The target was a protein from Zoogloeaceae, or possibly one domain of it, annotated as an oxidoreductase probably involved in sulfite reduction. The binding site spanned helices and neighboring loops, mixing aromatic and charged side chains.

Target sequence: MGTVIKINEGIVEDAAQLVPLARWLEWREAGQVPHPGSGVWLEPDDDFDALLPDLDRLTLIAVNFPVFTDGRGYSVARLLRERHGYRRELRAVGDVLRDQLYFMRRCGFDAFALRADQDAELALRAFDDYSVSYQ

Starting 93-residue minibinder: QSELEELEKLYESLAEKMESLAEKLGKKHGKEILEKAKKVIEGEDDEFYELFDELEKIIDEDDDAIELEEALFGFYFSLLYQRRKHIEKAKRQ

Here is the predicted structure of the unmutated complex.
Amino acid sequence: MGTVIKINEGIVEDAAQLVPLARWLEWREAGQVPHPGSGVWLEPDDDFDALLPDLDRLTLIAVNFPVFTDGRGYSVARLLRERHGYRRELRAVGDVLRDQLYFMRRCGFDAFALRADQDAELALRAFDDYSVSYQ
Amino acid sequence: QSELEELEKLYESLAEKMESLAEKLGKKHGKEILEKAKKVIEGEDDEFYELFDELEKIIDEDDDAIELEEALFGFYFSLLYQRRKHIEKAKRQ
């Protein structure tokens, strides 16, 4: 699918399929088991409480940042990690700039699909520098 | 002319929201939140990290802290983006 920075794996090409929350819920309501490699794509205003019964079997949740100035995705990540105990991949997608990565990680993201005009290698180096400077 | 102007308007709007929320939180949780928010608004980058850490201590007990943190991220990253764009413009001479 595209280039993703993953914590402890670096820069990888990831082909995982992401389906919108509404589509995931349609499959579940129909009694169908989603494809094991599929992830769910959340918009910041999605009611992700509907996803909670599936957290034990989900391996990938992506949270969209429609614009880089939208702060709601950080709260979604925190709630998924801290309140609901989601422990698998949590990916930031959409309008993601290298400047945001450190705090995205602080809020629970462990994978980042930067917007196309961002240099993934530069972003990874800047991310490592923040880790040394701000323990 | 337009992208930076739009970001400046958003930046100012977010700063006002931050100060209002920080004032409410300061009354409930102590003046330090308001003091740090004002320093972040003045452009003191180190205070951004400190304010984030303070908000995380109370975020489970006060939804205003959630709102302030969301506004804080919008404010700070718009500021960093504007700074980068001004530097790029200056390099063109």

All structures and effects on binding were computed, and none was measured experimentally. Each step was compared with the parent sequence, the best design up to then. Mutations always refer to the binder, and target residues are identified as such.

Step 1 was Tyr49Lys + Ser78Asp + Arg84Gln. Tyr49 had packed against target Tyr102, Phe103 and Tyr134, Ser78 had grazed target Phe68 and Thr69, and Arg84 had paired with target Asp99. Predicted affinity was essentially unchanged, and the parent was kept. In a shifted pose, Lys49 still lay against target aromatic rings and Gln84 made no stable contact. A new salt bridge from binder Glu56 to target Arg106 may have offset the losses.

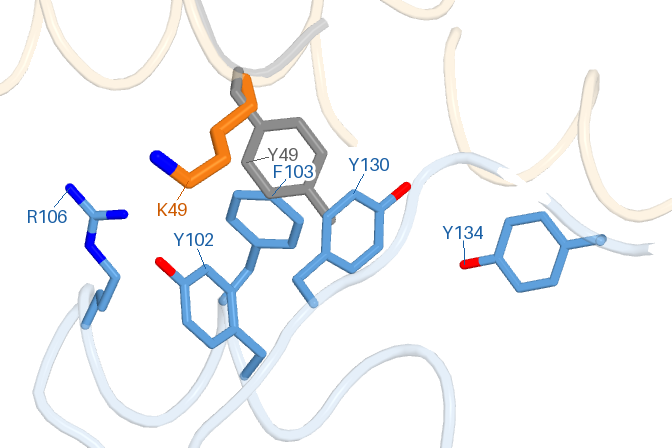
Tyr49Lys beside target Tyr102, Phe103, Arg106, Tyr130 and Tyr134, with the old side chain gray, the new one orange and target residues blue. Here and below, any dashes link polar atoms that lie close in one sampled model; only those that persist from model to model count as bonds in the text.

Step 2, Phe77Val + Ser78Asp, replaced a ring resting on target Asp99 and Gln100, along with the neighboring serine. It was predicted to weaken binding and was discarded. Val77 touched target Phe68, Gln100 and Phe103, but probably filled the space less well.

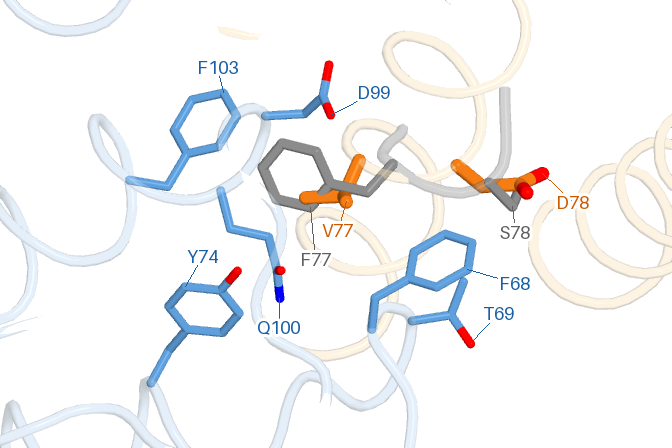
Phe77Val + Ser78Asp near target Phe68, Thr69, Asp99, Gln100 and Phe103.

Step 3 was Phe52Val + Ile59Leu + Ser78Ala. Phe52 had contacted target Phe103, Arg106 and Cys107, Ile59 had met target Arg78, and Ser78 lay by target Phe68 and Thr69. Predicted affinity increased, and this became the parent sequence. Val52 retained only target Phe103, while Leu59 and Ala78 kept their predecessors' partners. Binder Glu56 gained a salt bridge to target Arg106, Phe77 reached target Tyr74, and Tyr81 hydrogen-bonded to target Arg115. Trimming residue 52 may have let the helices settle, although no mutation was isolated.

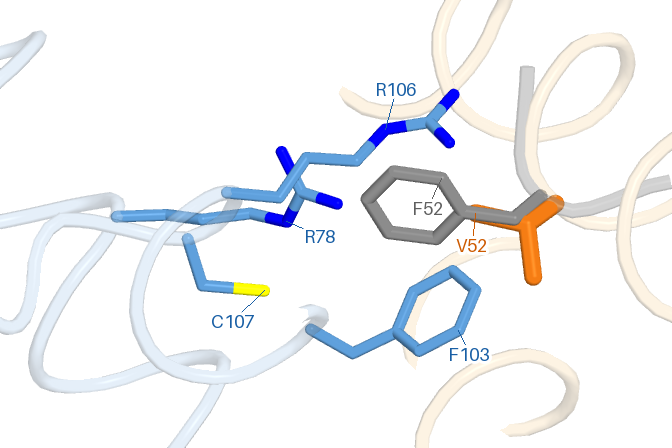
Phe52Val with target Arg78, Phe103, Arg106 and Cys107.

In step 4, Phe77Leu + Ala78Ser + Leu80Met, the original Phe77 lay among target Phe68, Tyr74, Asp99, Gln100 and Phe103, Ala78 skimmed the target's Phe68 loop, and Leu80 touched target Asp99. The combination was computed to be unfavorable and was dropped. Leu77 missed target Tyr74, Ser78 lacked a stable contact, and Met80 moved to target Phe103, suggesting poorer packing.

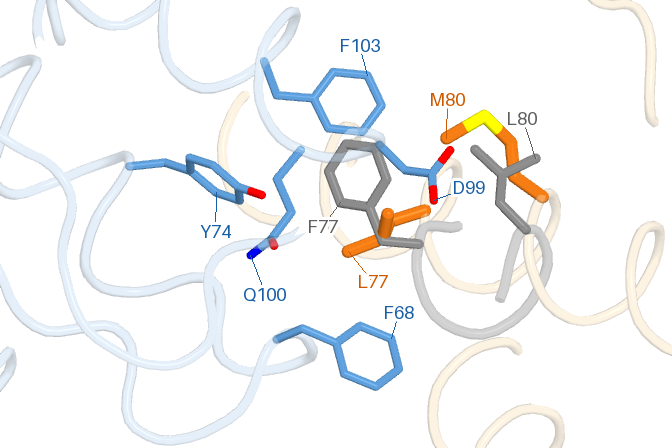
Phe77Leu + Leu80Met among target Phe68, Tyr74, Asp99, Gln100 and Phe103.

Step 5 introduced Tyr49Arg + Glu70Leu. Tyr49 had contacted target Phe103, Tyr130 and Tyr134, and Glu70 had lain against target Gly71 and Arg72 while hydrogen-bonding to target Ser75. Predicted affinity fell sharply, and the parent stayed. The complex could not be modelled reliably. Since a positive residue at 49 had been tolerated earlier, losing Glu70's polar contact was a plausible cause.

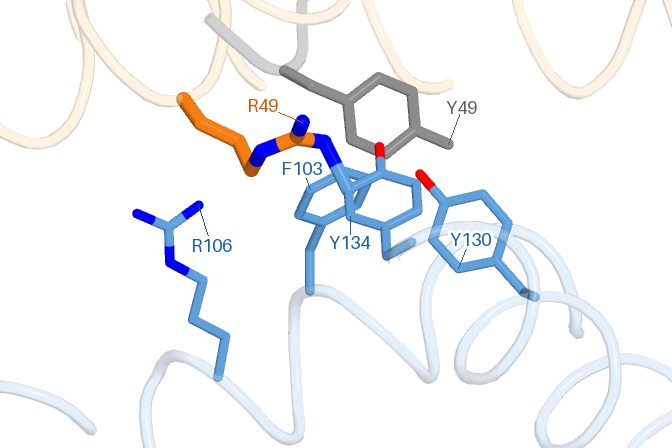
Tyr49Arg near target Phe103, Arg106, Tyr130 and Tyr134.

Step 6, Tyr49Ile + Glu69Asp + Phe73Val, altered the same tyrosine, a salt bridge to target Arg78, and a ring packed against target Tyr74, Phe103 and Cys107. It was predicted to diminish binding greatly and was rejected. No dependable pose emerged, perhaps because all three side chains had been shortened.

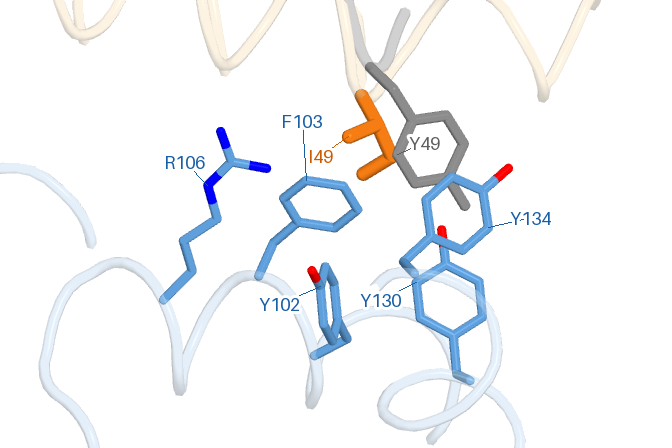
Tyr49Ile, overlaid on the parent's pose, near target Phe103, Arg106, Tyr130 and Tyr134.

Step 7 was Glu70Ala + Tyr81Met. Glu70 had hydrogen-bonded to target Ser75, and Tyr81 to target Arg115 while resting on target Phe68 and Leu97. Computed to be strongly unfavorable, the pair was not retained. Ala70 touched target Tyr74 and Ser75, and Met81 preserved the packing, but both hydrogen bonds vanished, which probably contributed.

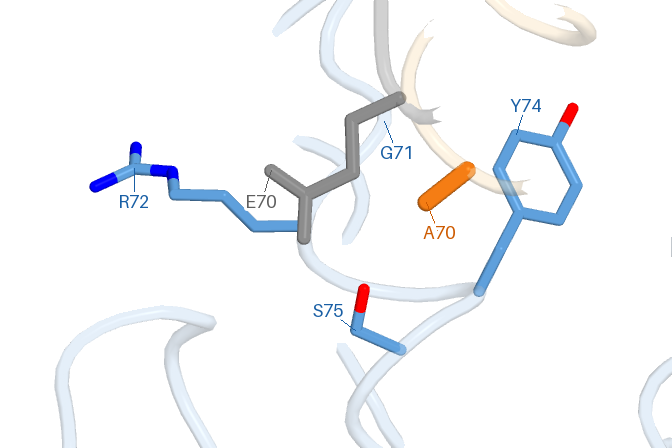
Glu70Ala beside target Gly71, Arg72, Tyr74 and Ser75.

Step 8, Leu7Val + Leu14Lys + Ala78Met, involved the target's Phe68 loop, where Leu7 met target Phe68 and the other two residues made glancing contact. Predicted affinity decreased, leaving the parent in place. Val7 kept its partner, Lys14 hydrogen-bonded to the backbone of target Thr69, and Met78 pressed on that threonine. Added bulk may have displaced the helix, since binder Phe77 lost target Phe68.

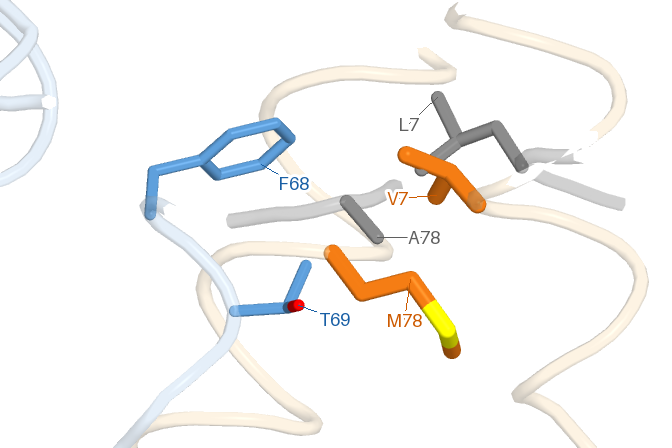
Leu7Val + Ala78Met against target Phe68 and Thr69.

Step 9 combined Ile66Leu + Phe73Ile + Phe77Trp. Ile66 had brushed target Ser75, and both phenylalanines had contacted target Tyr74 and Phe103. The set was predicted to weaken binding substantially and was discarded. Leu66 remained peripheral and Trp77 hydrogen-bonded to target Tyr74, but Ile73 lost target Cys107 and binder Glu56 lost target Arg106. The reshaped center apparently fitted less well.

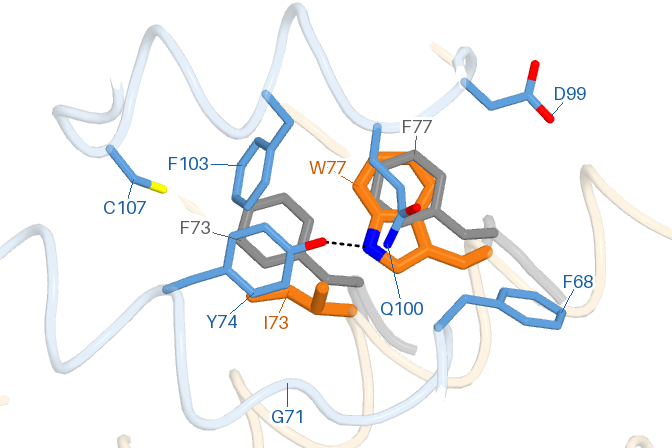
Phe73Ile + Phe77Trp among target Phe68, Tyr74, Gln100, Phe103 and Cys107.

Step 10, Phe77Leu + Ala78Ile, changed the ring between target Phe68 and Phe103 and the alanine near target Thr69. A large drop in affinity was predicted, and the parent was kept. The pose was uncertain, but crowding by the branched isoleucine could explain a worse result than Leu77 gave alongside serine.

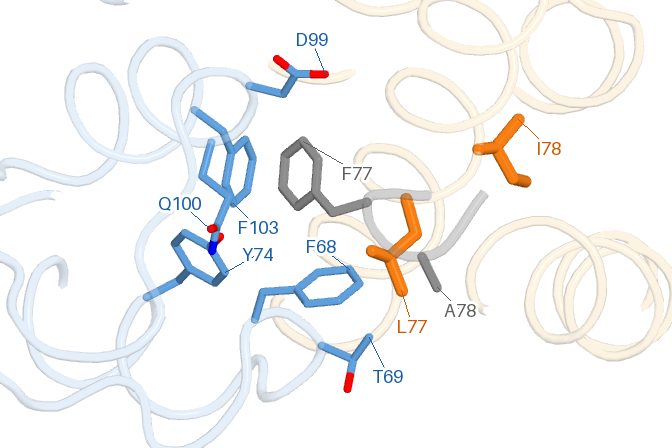
Phe77Leu + Ala78Ile near target Phe68, Thr69, Tyr74 and Phe103.

Step 11 was Phe48Tyr + Phe77Leu + Arg84His. Both phenylalanines had touched target Phe103, and Arg84 had met target Arg98 and Asp99. This was computed to be highly unfavorable and was dropped. Without a trustworthy pose the cause stayed unclear, although Leu77 had accompanied earlier losses.

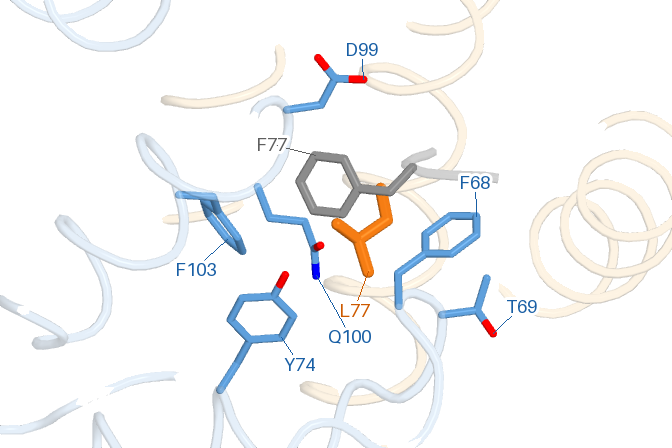
Phe77Leu near target Phe68, Tyr74, Asp99, Gln100 and Phe103.

Step 12, Leu59Trp + Glu69Leu, replaced two partners of target Arg78, one nonpolar and one ionic. It was predicted to diminish binding and was not adopted. Trp59 lay instead on target Leu79 and Glu82, and Leu69 found no lasting partner, so disengaging from the arginine was a likely cost.

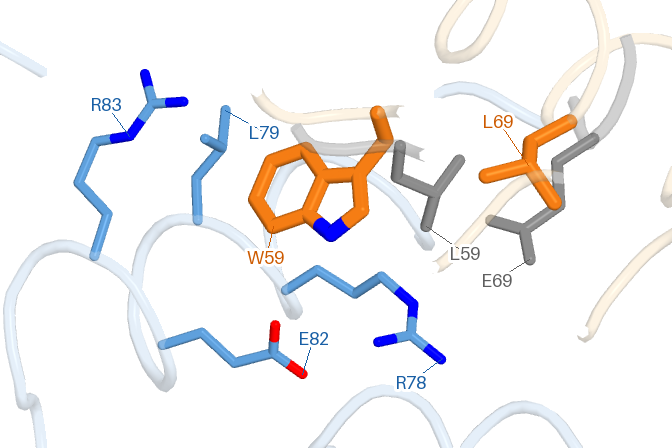
Leu59Trp + Glu69Leu near target Arg78, Leu79, Glu82 and Arg83.

Step 13, Leu7Thr + Leu10Ala, changed residues resting on target Phe68 and Thr69, respectively. The pair was predicted to boost binding and became the parent sequence. Both contacts persisted, and binder Glu3 formed a salt bridge with target Arg115 as Tyr81 lost its hydrogen bond there. Smaller side chains may have eased the fit, but the same exchange occurred in step 8, so contacts alone did not explain the gain.

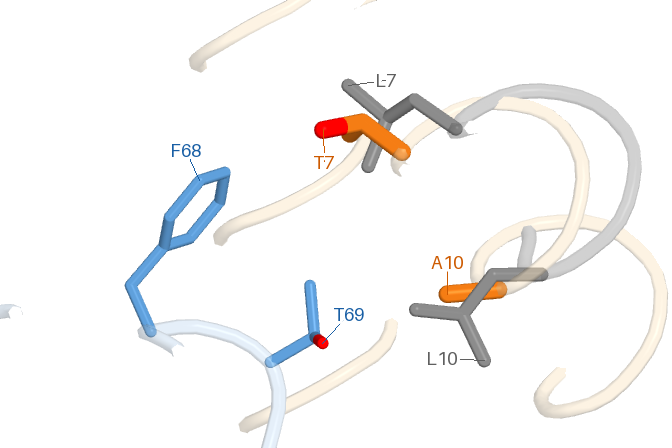
Leu7Thr + Leu10Ala against target Phe68 and Thr69.

Step 14 was Phe48Tyr + Glu69Ile + Leu80Phe, at residues contacting target Phe103, Arg78 and Asp99, respectively. Predicted affinity decreased steeply, and the parent stayed. Tyr48 kept its contact, while Ile69 lost the salt bridge. Phe80 reached target Phe103 and binder Phe73 lost it, suggesting competition for that ring.

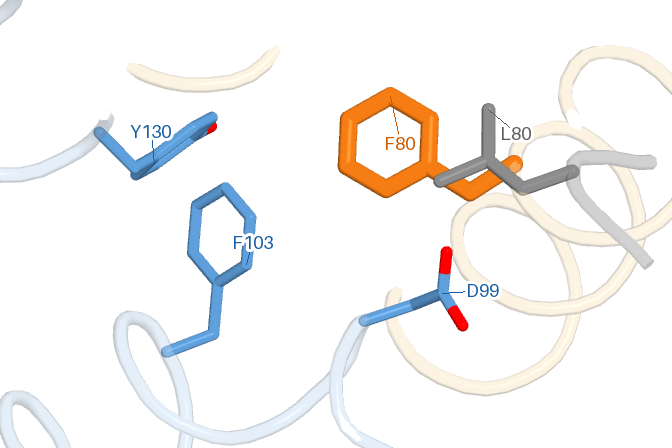
Leu80Phe with target Asp99, Phe103 and Tyr130.

In step 15, Leu59Trp + Ala78Leu, the leucine had rested on target Arg78 and the alanine had grazed target Phe68 and Thr69. Binding was predicted to weaken, so neither was kept. Trp59 covered target Ser75, Arg78 and Leu79, and Leu78 packed against the loop, but binder Ala10 lost target Thr69. The extra bulk may have acted as a wedge.

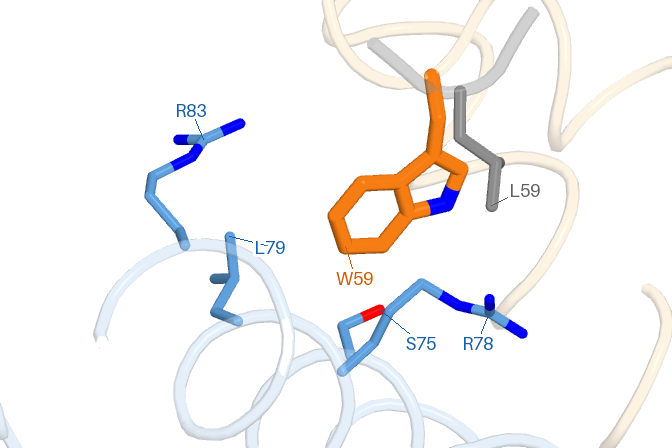
Leu59Trp near target Ser75, Arg78, Leu79 and Arg83.

Step 16, Glu56Asp + Phe77Asn, altered the acid bridging target Arg78 and Arg106 and the ring on target Tyr74, Asp99, Gln100 and Phe103. The result was computed to be unfavorable and was discarded. The shorter Asp56 reached only target Arg78. Asn77 hydrogen-bonded to target Tyr74 and the backbone of target Phe68, which apparently did not make up for the lost contacts.

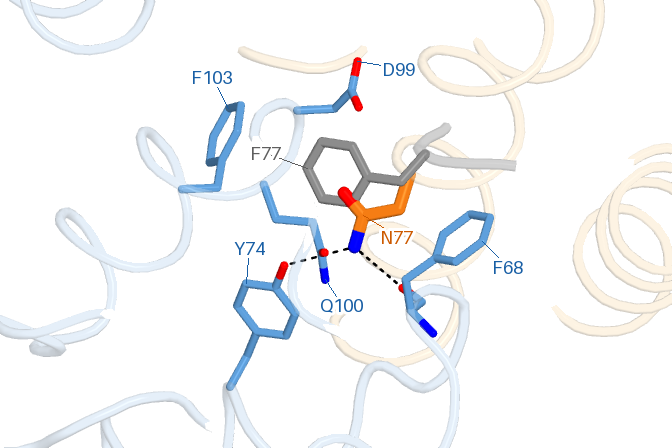
Phe77Asn among target Phe68, Tyr74, Asp99, Gln100 and Phe103.

Step 17 was Thr7Ile + Glu56Lys + Phe73Leu. Thr7 had touched target Phe68, Glu56 both target Arg78 and Arg106, and Phe73 target Tyr74, Phe103 and Cys107. Predicted affinity dropped markedly, and the parent was retained. Ile7 kept its contact, Leu73 lost target Cys107, and Lys56 made no persistent contact, probably because the arginines repelled it.

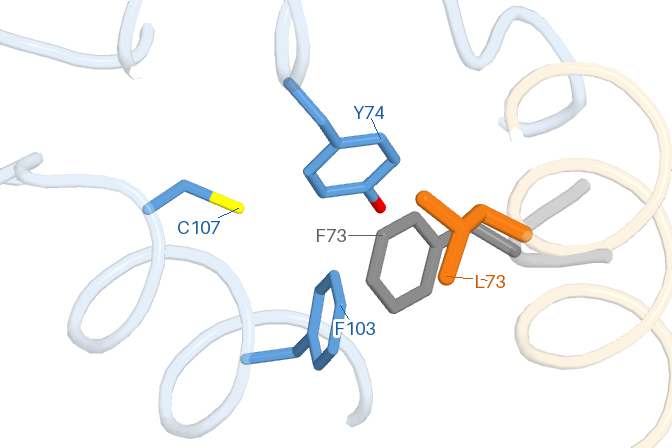
Phe73Leu with target Tyr74, Phe103 and Cys107.

The best design came from step 13 and carried Leu7Thr + Leu10Ala + Phe52Val + Ile59Leu + Ser78Ala. It had a confidently modelled interface and was predicted to bind far more strongly than the starting design.

Final sequence: QSELEETEKAYESLAEKMESLAEKLGKKHGKEILEKAKKVIEGEDDEFYELVDELEKILDEDDDAIELEEALFGFYFALLYQRRKHIEKAKRQ

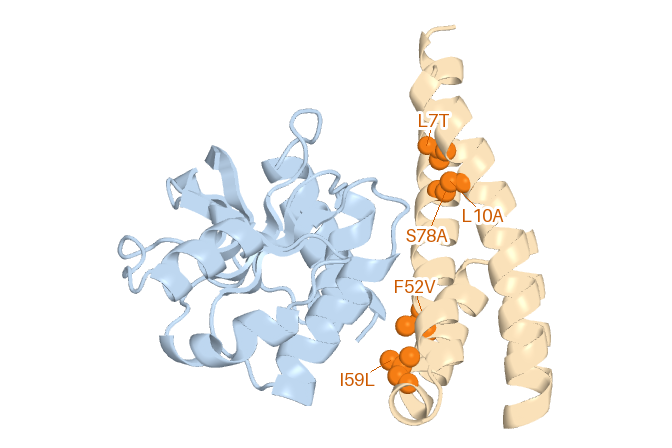
The final complex, with the target pale blue, the binder pale orange and side chains differing from the start as orange spheres.

Because mutations came in groups, preferences at single positions remained inferences. The predictions favored phenylalanines at binder positions 73 and 77, packed against target Tyr74 and Phe103, with Phe48 and Tyr49 covering the adjacent aromatic surface and Leu80 and Tyr81 alongside. Around this center they favored glutamates: Glu56 between target Arg78 and Arg106, Glu69 at target Arg78, and Glu70 at target Ser75. Modest side chains suited the periphery, with Thr7, Ala10 and Ala78 facing target Phe68 and Thr69, valine at binder position 52 and leucine at 59. The combinations to avoid, by these predictions, were those that replaced either central phenylalanine, shortened or removed those glutamates, or added bulk at binder positions 59, 78 or 80.